# Fitting a minibinder to a gamma-glutamylcyclotransferase family protein

A threonine sits on one of the target's helices, flanked by acidic side chains and a short hydrophobic stretch. The target is a gamma-glutamylcyclotransferase family protein from Litorivicinus lipolyticus, and an 88-residue minibinder lays its four-stranded sheet across this site. All structures and effects on binding here are a prediction model's estimates, not measurements.

Target sequence: MIHYFAFGSNMNVERLLTDRLAPKGVALEAILPARLEGYRLTFDKRADQFGGAGVANIVRSPGDVVHGTLNAMSDAGLDVLDHYEGVASNMYQRIRIGVITPDGTAIDAIAYQAQPPFSQDAKPAQRYLAHLLAGQAHLPVDYFNQLRCWPTHD

Starting binder: MTEKELRERILRVAREAARERFPDIEDFSDPFINILKYVQPRPDPDAVEFGVVSFNAGGGVAVVQFDVFRDDEVVIRDVKLFDEDDDQ

Here is the predicted structure of the unmutated complex.
Amino acid sequence: MIHYFAFGSNMNVERLLTDRLAPKGVALEAILPARLEGYRLTFDKRADQFGGAGVANIVRSPGDVVHGTLNAMSDAGLDVLDHYEGVASNMYQRIRIGVITPDGTAIDAIAYQAQPPFSQDAKPAQRYLAHLLAGQAHLPVDYFNQLRCWPTHD
Amino acid sequence: MTEKELRERILRVAREAARERFPDIEDFSDPFINILKYVQPRPDPDAVEFGVVSFNAGGGVAVVQFDVFRDDEVVIRDVKLFDEDDDQ
């Protein structure tokens, strides 16, 4: 049993569970809100599937916090997600990070962090951002409102 | 109802929905059920759990998305079909 921290489009449970894990026979055992301290959310990785718009990434940023979902699954789930994260083509890489659940518990988790190149002026497409907004139930209100108002590519 | 009874109801309702959505597929076999509790706040206060049922379906996989309500009613939200070659 491992924990996967989602801060991007996989905060949309339909995308994660229905579209990605379930078709490959992988169970999602639990979803919890969680935060990653010392990082900030960016959209500095361009993706062709969104017309060159930015997709979510995290970068070290002391004093900042990324909110997301903590997903309990087997190691097989990470093998499935590696495909969608383009690990074999060096789009994203697995990183080990510590996240904090609402009760203050620190949990070791895997996240996917984008690999170079980065575009500091990239913005998400609206339809991509909608996946992050679908995670509303797991996000603090102020963080959700910041996402909702994020400048978009289109 | 018991957890076993709920899972049997979910399976029955999901198979019926899959057959209705994809009537040309002969069989929906080897079911896999995954059930999760909703986290607060919820979009519908009466929906307490959600999940999926997946079936082997004509060489592909059918995935049925459902909600479970406080009164144990199972409501189908979506039915999708994934081919072996569908990596999109």

The threonine is T18. Each step mutates the best design so far; mutated residues are the binder's, and the residues they touch are the target's.

## The sheet over the target's helix

In the starting design, V52 packs against L17, T18 and A22, Q65 hydrogen-bonds to T18, D78 lies near the like-charged E14, and F82 rests on D19 and P23. Is V52D/Q65L/D78Q/F82Y predicted to make a weaker binder?

Yes, far weaker, and the model cannot place it with confidence. Pushing an aspartate into a largely hydrophobic contact is a plausible cause, though the four mutations cannot be separated.

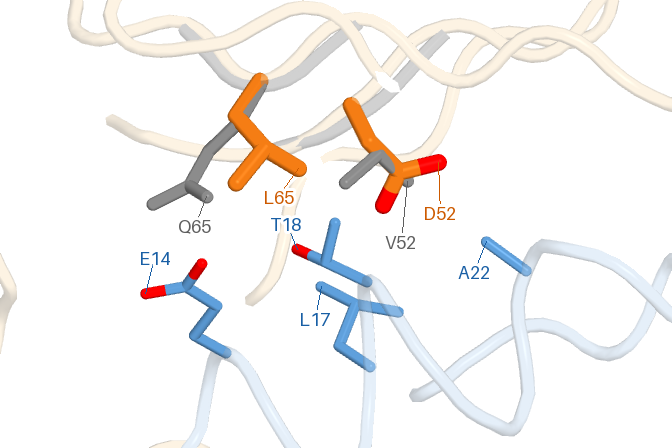
V52D and Q65L overlaid on the earlier pose near target E14, L17, T18 and A22, with old side chains gray, new ones orange and target residues blue. Throughout, dashed lines are the polar contacts of just the one model drawn; the text follows the consensus of the predictions, so the two can differ.

N34 touches A27 and hydrogen-bonds to the L28 backbone, K80 pairs with E14 and D19, F82 covers D19 and P23, and D87 meets K24 and H83. Does the N34F/K80Y/F82Q/D87H variant bind less well in the model?

Yes, much less well. No reliable pose emerges, perhaps because the salt bridges of two charged side chains go at once.

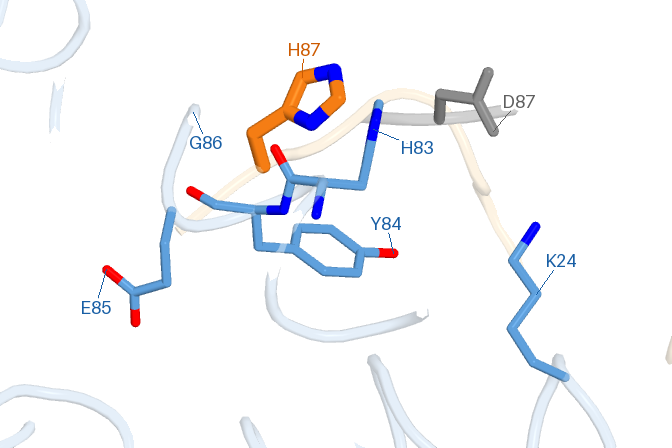
D87H overlaid on the earlier pose near target K24, H83 and Y84.

F32 lies on G25, V26 and A27, V39 touches H138, and N34 and K80 hold the contacts just described. Does F32N/N34F/V39M/K80I improve predicted binding, or is it a liability?

It is a large liability. F34 reaches L17, A22, V26 and A27, and M39 still meets H138, but N32 makes no lasting contact and I80 only grazes T18. The new ring apparently cannot repay the loss of the old ring, the backbone hydrogen bond and the lysine's salt bridges.

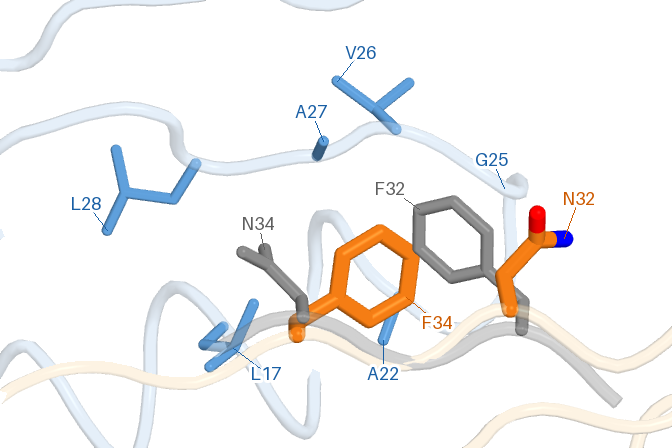
N34F and F32N beside target L17, A22 and G25 through L28.

Q65 hydrogen-bonds to T18, while F69 has no steady hold on the target. What does Q65F/F69Y do to predicted affinity?

It raises it, and both mutations are carried forward. F65 packs on E14 and T18, while Y69 stays out of contact. Nearby, binder F50 gains L17 and binder S54 bonds to the A22 backbone, although binder K80 loses its bridge to E14. The likely benefit is a broad ring covering the threonine's methyl group and the glutamate's carbon stem.

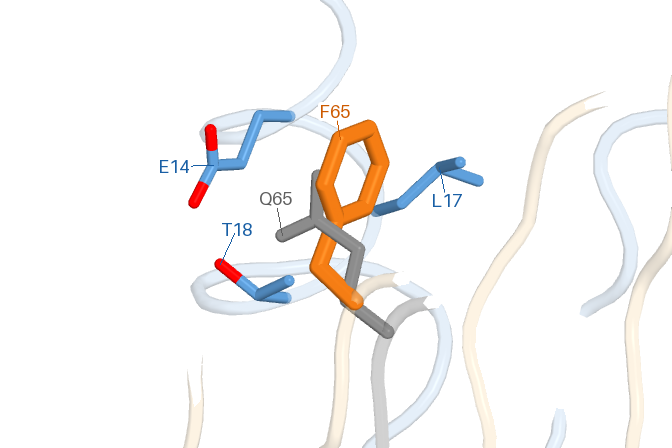
Q65F beside target E14, L17 and T18.

## The loops and the rim of the site

Q40 brushes A137, V63 packs on T18 and P23, and F82 spans D19, P23 and K24. D87 now pairs with R15 and R20 and hydrogen-bonds to Q49. Would Q40W/V63H/F82R/D87M weaken binding in the model?

Yes, greatly, and the pose shifts. W40 gains I31, A137 and H138, and M87 finds H83 and Y84, but H63 keeps only T18 and R82 loses touch. Uncovering P23 from two sides may outweigh the gains at the rim.

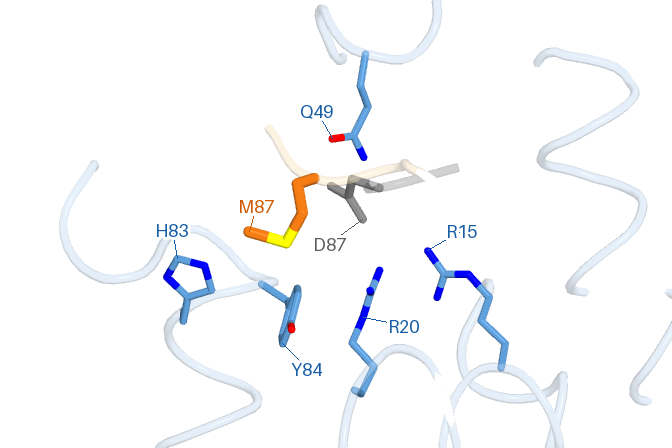
D87M among target R15, R20, Q49, H83 and Y84.

L11 and I35 make no steady target contact, Q40 brushes A137, and D87 holds R15, R20 and Q49. Is the L11I/I35V/Q40I/D87F variant expected to bind less well?

No, it is predicted to bind better and becomes the best design so far. I40 packs on P33, A137 and H138. F87 packs on H83 and Y84 and makes a backbone hydrogen bond to Q49, while I11 and V35 remain off the interface. Nonpolar packing at both ends of the site may be worth more than exposed salt bridges, though no single mutation can take the credit.

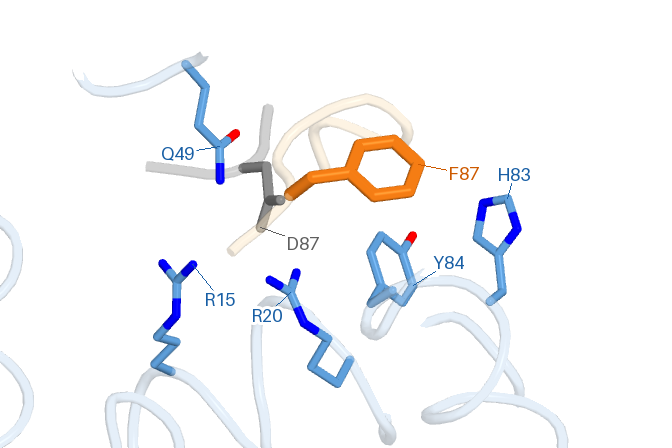
D87F among target R15, R20, Q49, H83 and Y84.

F65 covers E14 and T18, while binder E84 forms a salt bridge with K24 and a backbone hydrogen bond to target Y84. Is F65Y/E84D a help or a hindrance to predicted binding?

It is a serious hindrance. Y65 touches the same residues as before, but D84 loses both partners, and binder D86 lets go of R20. Aspartate may be too short to hold the tail in place, although the added hydroxyl at 65 could also cost something.

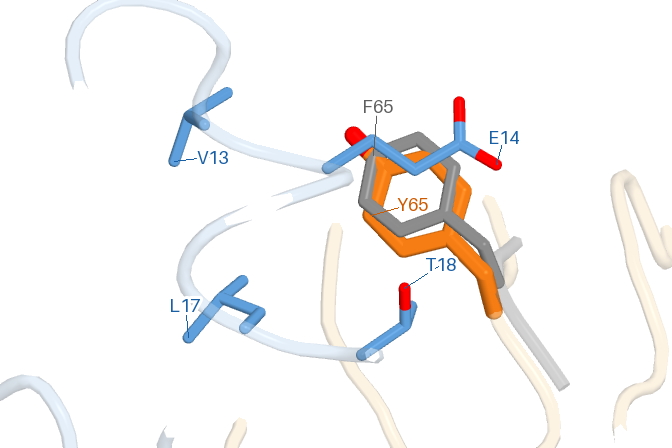
F65Y beside target V13, E14, L17 and T18.

L36 packs on L28 and A30, and binder E84 ties the tail to K24 and target Y84. What happens to computed affinity with L36Q/E84L?

It falls sharply, leaving no dependable pose. A polar group replaces a hydrophobic contact and a hydrocarbon replaces a salt-bridging acid, so either could be responsible.

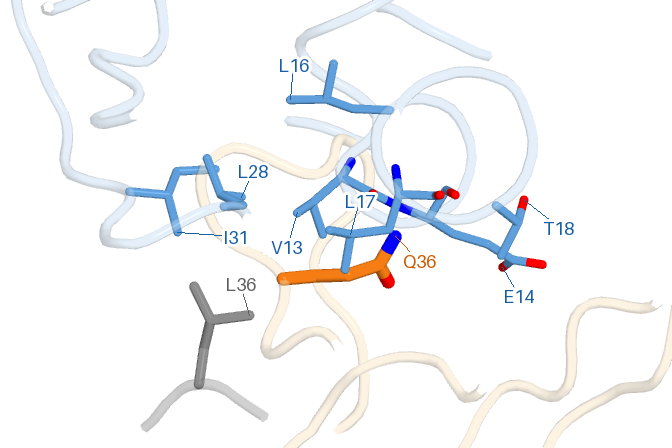
L36Q overlaid on the earlier pose, with target V13, L17, L28 and I31 among the residues drawn.

F65 sits on E14 and T18, F82 on D19, P23 and K24, and F87 on H83 and Y84 with a backbone bond to Q49. D86, close to D19, bonds to R20 through the backbone. Does the model see F65Y/F82L/D86E/F87P as a weaker binder?

Yes, by a wide margin. Y65 keeps its contacts, but L82 retains only P23, E86 disengages and P87 scarcely reaches Q49. The tail probably suffers from losing two rings, and proline also lacks a backbone NH to donate.

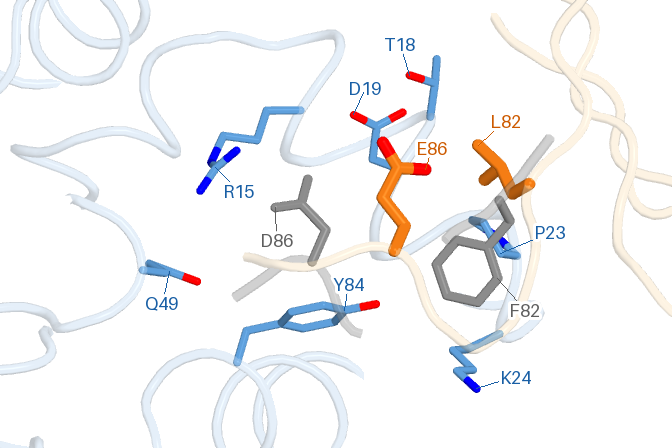
F82L and D86E near target D19, P23, K24, Q49 and Y84.

## The second strand and the tail

S54 touches A22 and hydrogen-bonds to its backbone, while E73 has no regular partner on the target. Is the S54A/E73R variant predicted to bind less well?

No, about as well, and the best design so far stays unchanged. A54 still packs on A22, and R73 makes no steady contact. The serine's hydrogen bond seems dispensable when a small side chain fills the space.

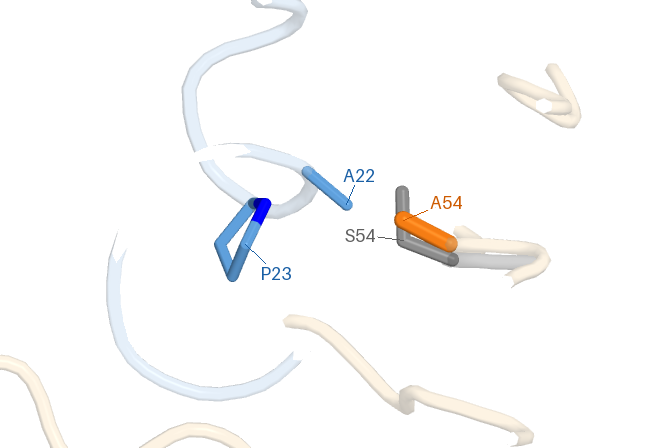
S54A beside target A22 and P23.

Binder F50 packs on V13 and L17, and F87 lies on H83 and Y84. Does F50Y/F87A improve modelled binding, or harm it?

It harms it badly. Y50 barely reaches V13, A87 touches only Q49, and binder I40 slips off P33 and H138. A hydroxyl may suit the hydrophobic patch poorly, and alanine cannot cover what a ring does.

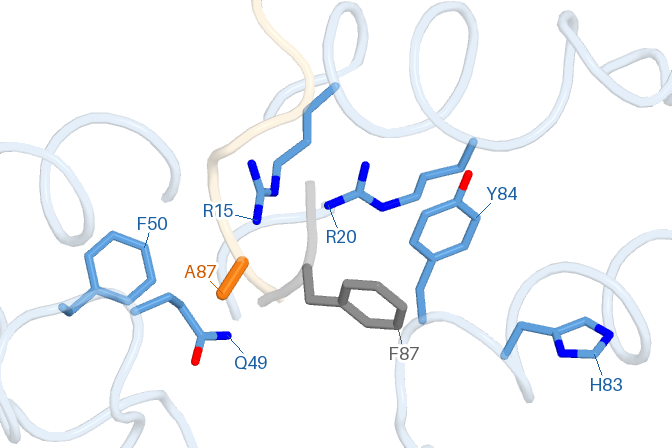
F87A near target R20, Q49, H83 and Y84.

I10, K37 and D44 have no lasting target contacts, whereas F87 engages Q49, H83 and Y84. What does I10Y/K37P/D44A/F87N do to expected affinity?

It reduces it, though less drastically than the previous step. N87 makes a backbone hydrogen bond to K24 in place of the ring's contacts, and the other three stay off the target. Lost packing is a likely cause, but proline could also disturb the binder's first strand.

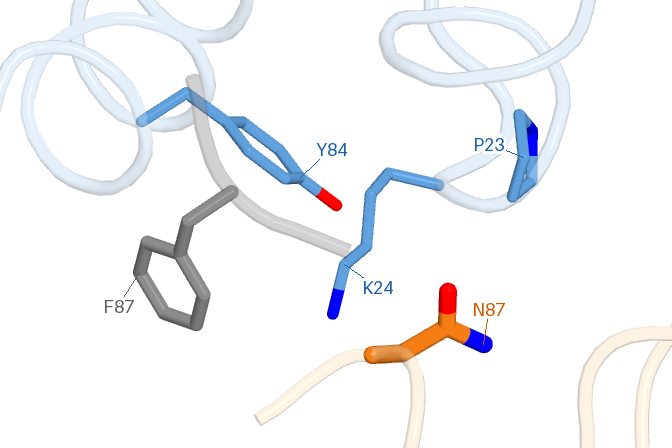
F87N near target P23, K24 and Y84, with the old binder laid onto the new pose.

Binder F50 covers V13 and L17, K80 bonds to T18 and D19, and binder E84 holds K24 and target Y84. Q88 skims S9, R15, R20, Q49 and target F50. Might F50Y/K80F/E84G/Q88N weaken predicted binding?

Yes, severely, and the complex has no trustworthy pose. Removing two salt-bridging side chains while adding a hydroxyl at a nonpolar contact could explain it.

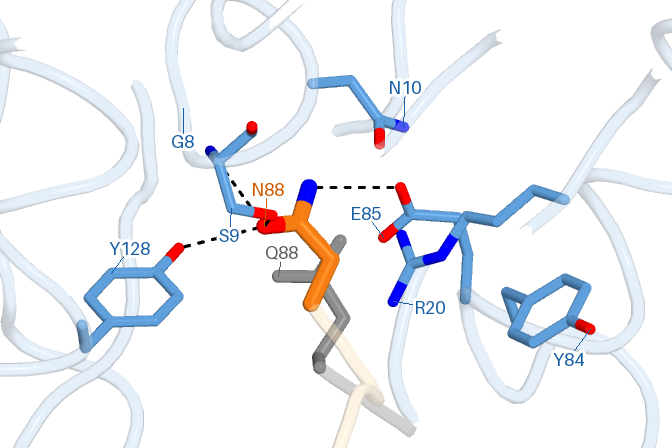
Q88N near target S9, N10, R20 and Y84.

Binder E84 pairs with K24, and F87 rests on H83 and Y84. Does the E84K/F87W variant bind less well in the prediction?

Yes, far less well. K84 keeps only a backbone hydrogen bond, now to K24, while W87 spreads over K24, V80, H83 and Y84. Binder K80 loses T18. The larger ring apparently cannot offset replacing a salt bridge with neighboring positive charges, and may itself displace the tail.

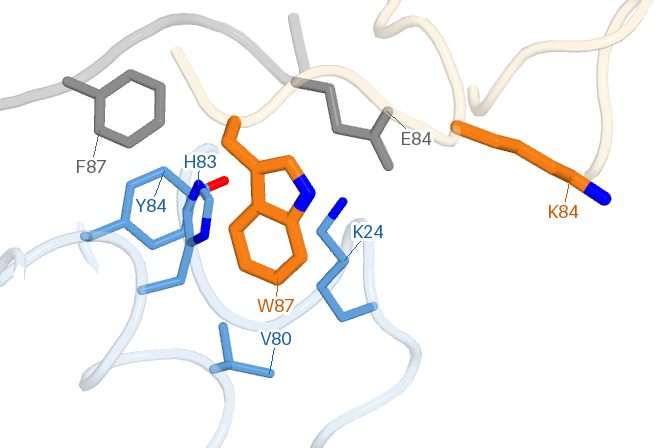
F87W and E84K near target K24, V80, H83 and Y84, with the old binder laid onto the new pose.

## The edges of the sheet

L36 fits against L28 and A30, and F87 against H83 and Y84. Is L36Y/F87L a predicted asset or a liability?

It is a major liability, with no convincing placement on the target. Tyrosine may be too bulky for the leucine's spot, and leucine lacks the flat face of phenylalanine.

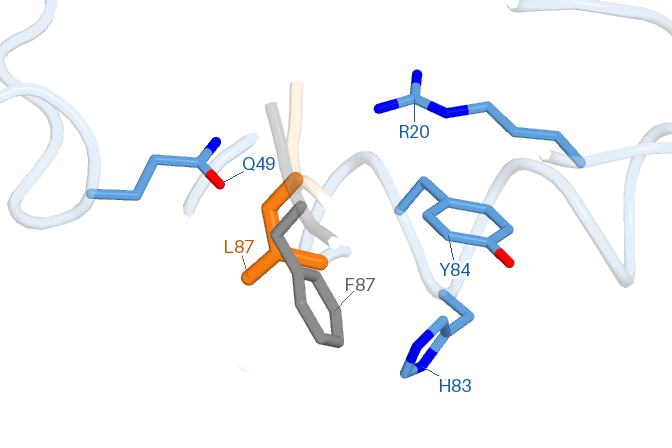
F87L near target R20, Q49, H83 and Y84.

V61 packs on P23, and Q88 lightly touches a patch that includes R15 and R20. How does V61W/Q88K affect computed affinity?

It lowers it greatly, and the pose becomes uncertain. Tryptophan could crowd the proline, and lysine brings positive charge toward two arginines.

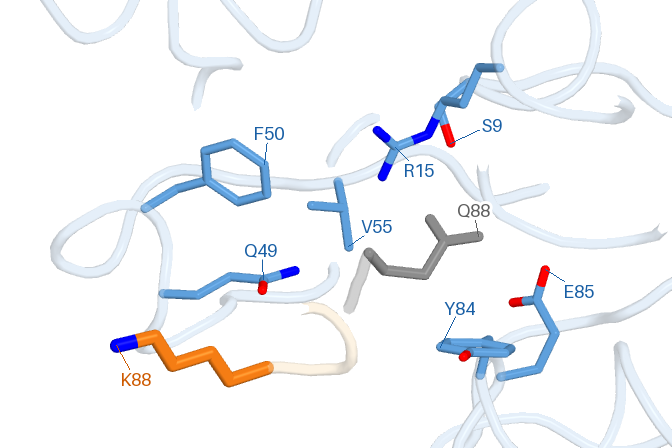
Q88K overlaid on the earlier pose near target S9, R15, Q49 and Y84.

F32 covers A22, G25, V26 and A27, while F65 covers E14 and T18. Does F32I/F65M make a weaker binder in the model?

Yes, a much weaker one. M65 keeps both partners, but I32 merely grazes G25, and binder S54 loses A22. A branched side chain probably cannot lie across this shallow loop as a ring does.

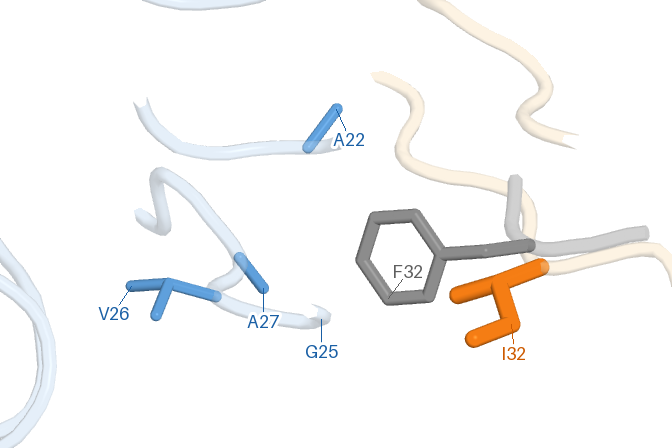
F32I beside target A22, G25, V26 and A27.

## What the target asks of a binder

The best design overall carries L11I/I35V/Q40I/Q65F/F69Y/D87F. It is predicted to bind far better than the start, with a confidently modelled interface.

Final binder: MTEKELRERIIRVAREAARERFPDIEDFSDPFINVLKYVIPRPDPDAVEFGVVSFNAGGGVAVVFFDVYRDDEVVIRDVKLFDEDDFQ

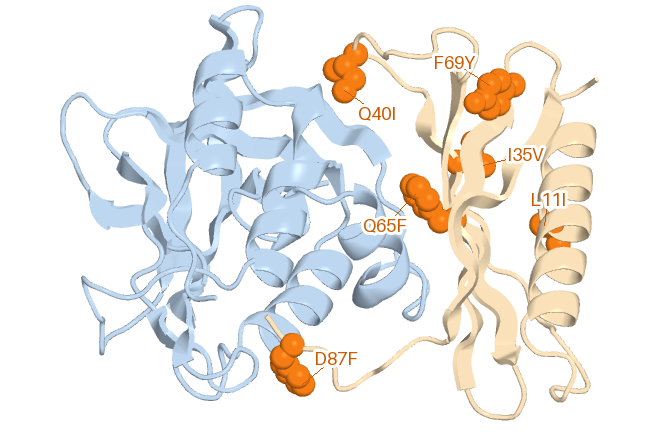
The final complex, with the target pale blue, the binder pale orange and side chains that differ from the start as orange spheres.

The predictions favor a largely nonpolar sheet over the target's helix, with binder F50 on V13 and L17, F65 on E14 and T18, and compact valines at 52, 61 and 63 around T18, A22 and P23. Along one side, they favor binder F32 on the G25 loop, N34 bonded to the L28 backbone, L36 on L28 and A30, and I40 beside P33 and H138. Serine or alanine serves at binder position 54.

Toward the tail, they favor phenylalanine at binder positions 82 and 87, covering P23 and the H83/Y84 pair respectively. Charges fit where they have partners, with binder K80 against D19 and binder E84 against K24.

Since mutations came in groups, these preferences are inferences. The predictions argue against adding polar groups to the hydrophobic patches, enlarging the valines, replacing the phenylalanines, or shortening, removing or reversing the charged side chain at binder position 84.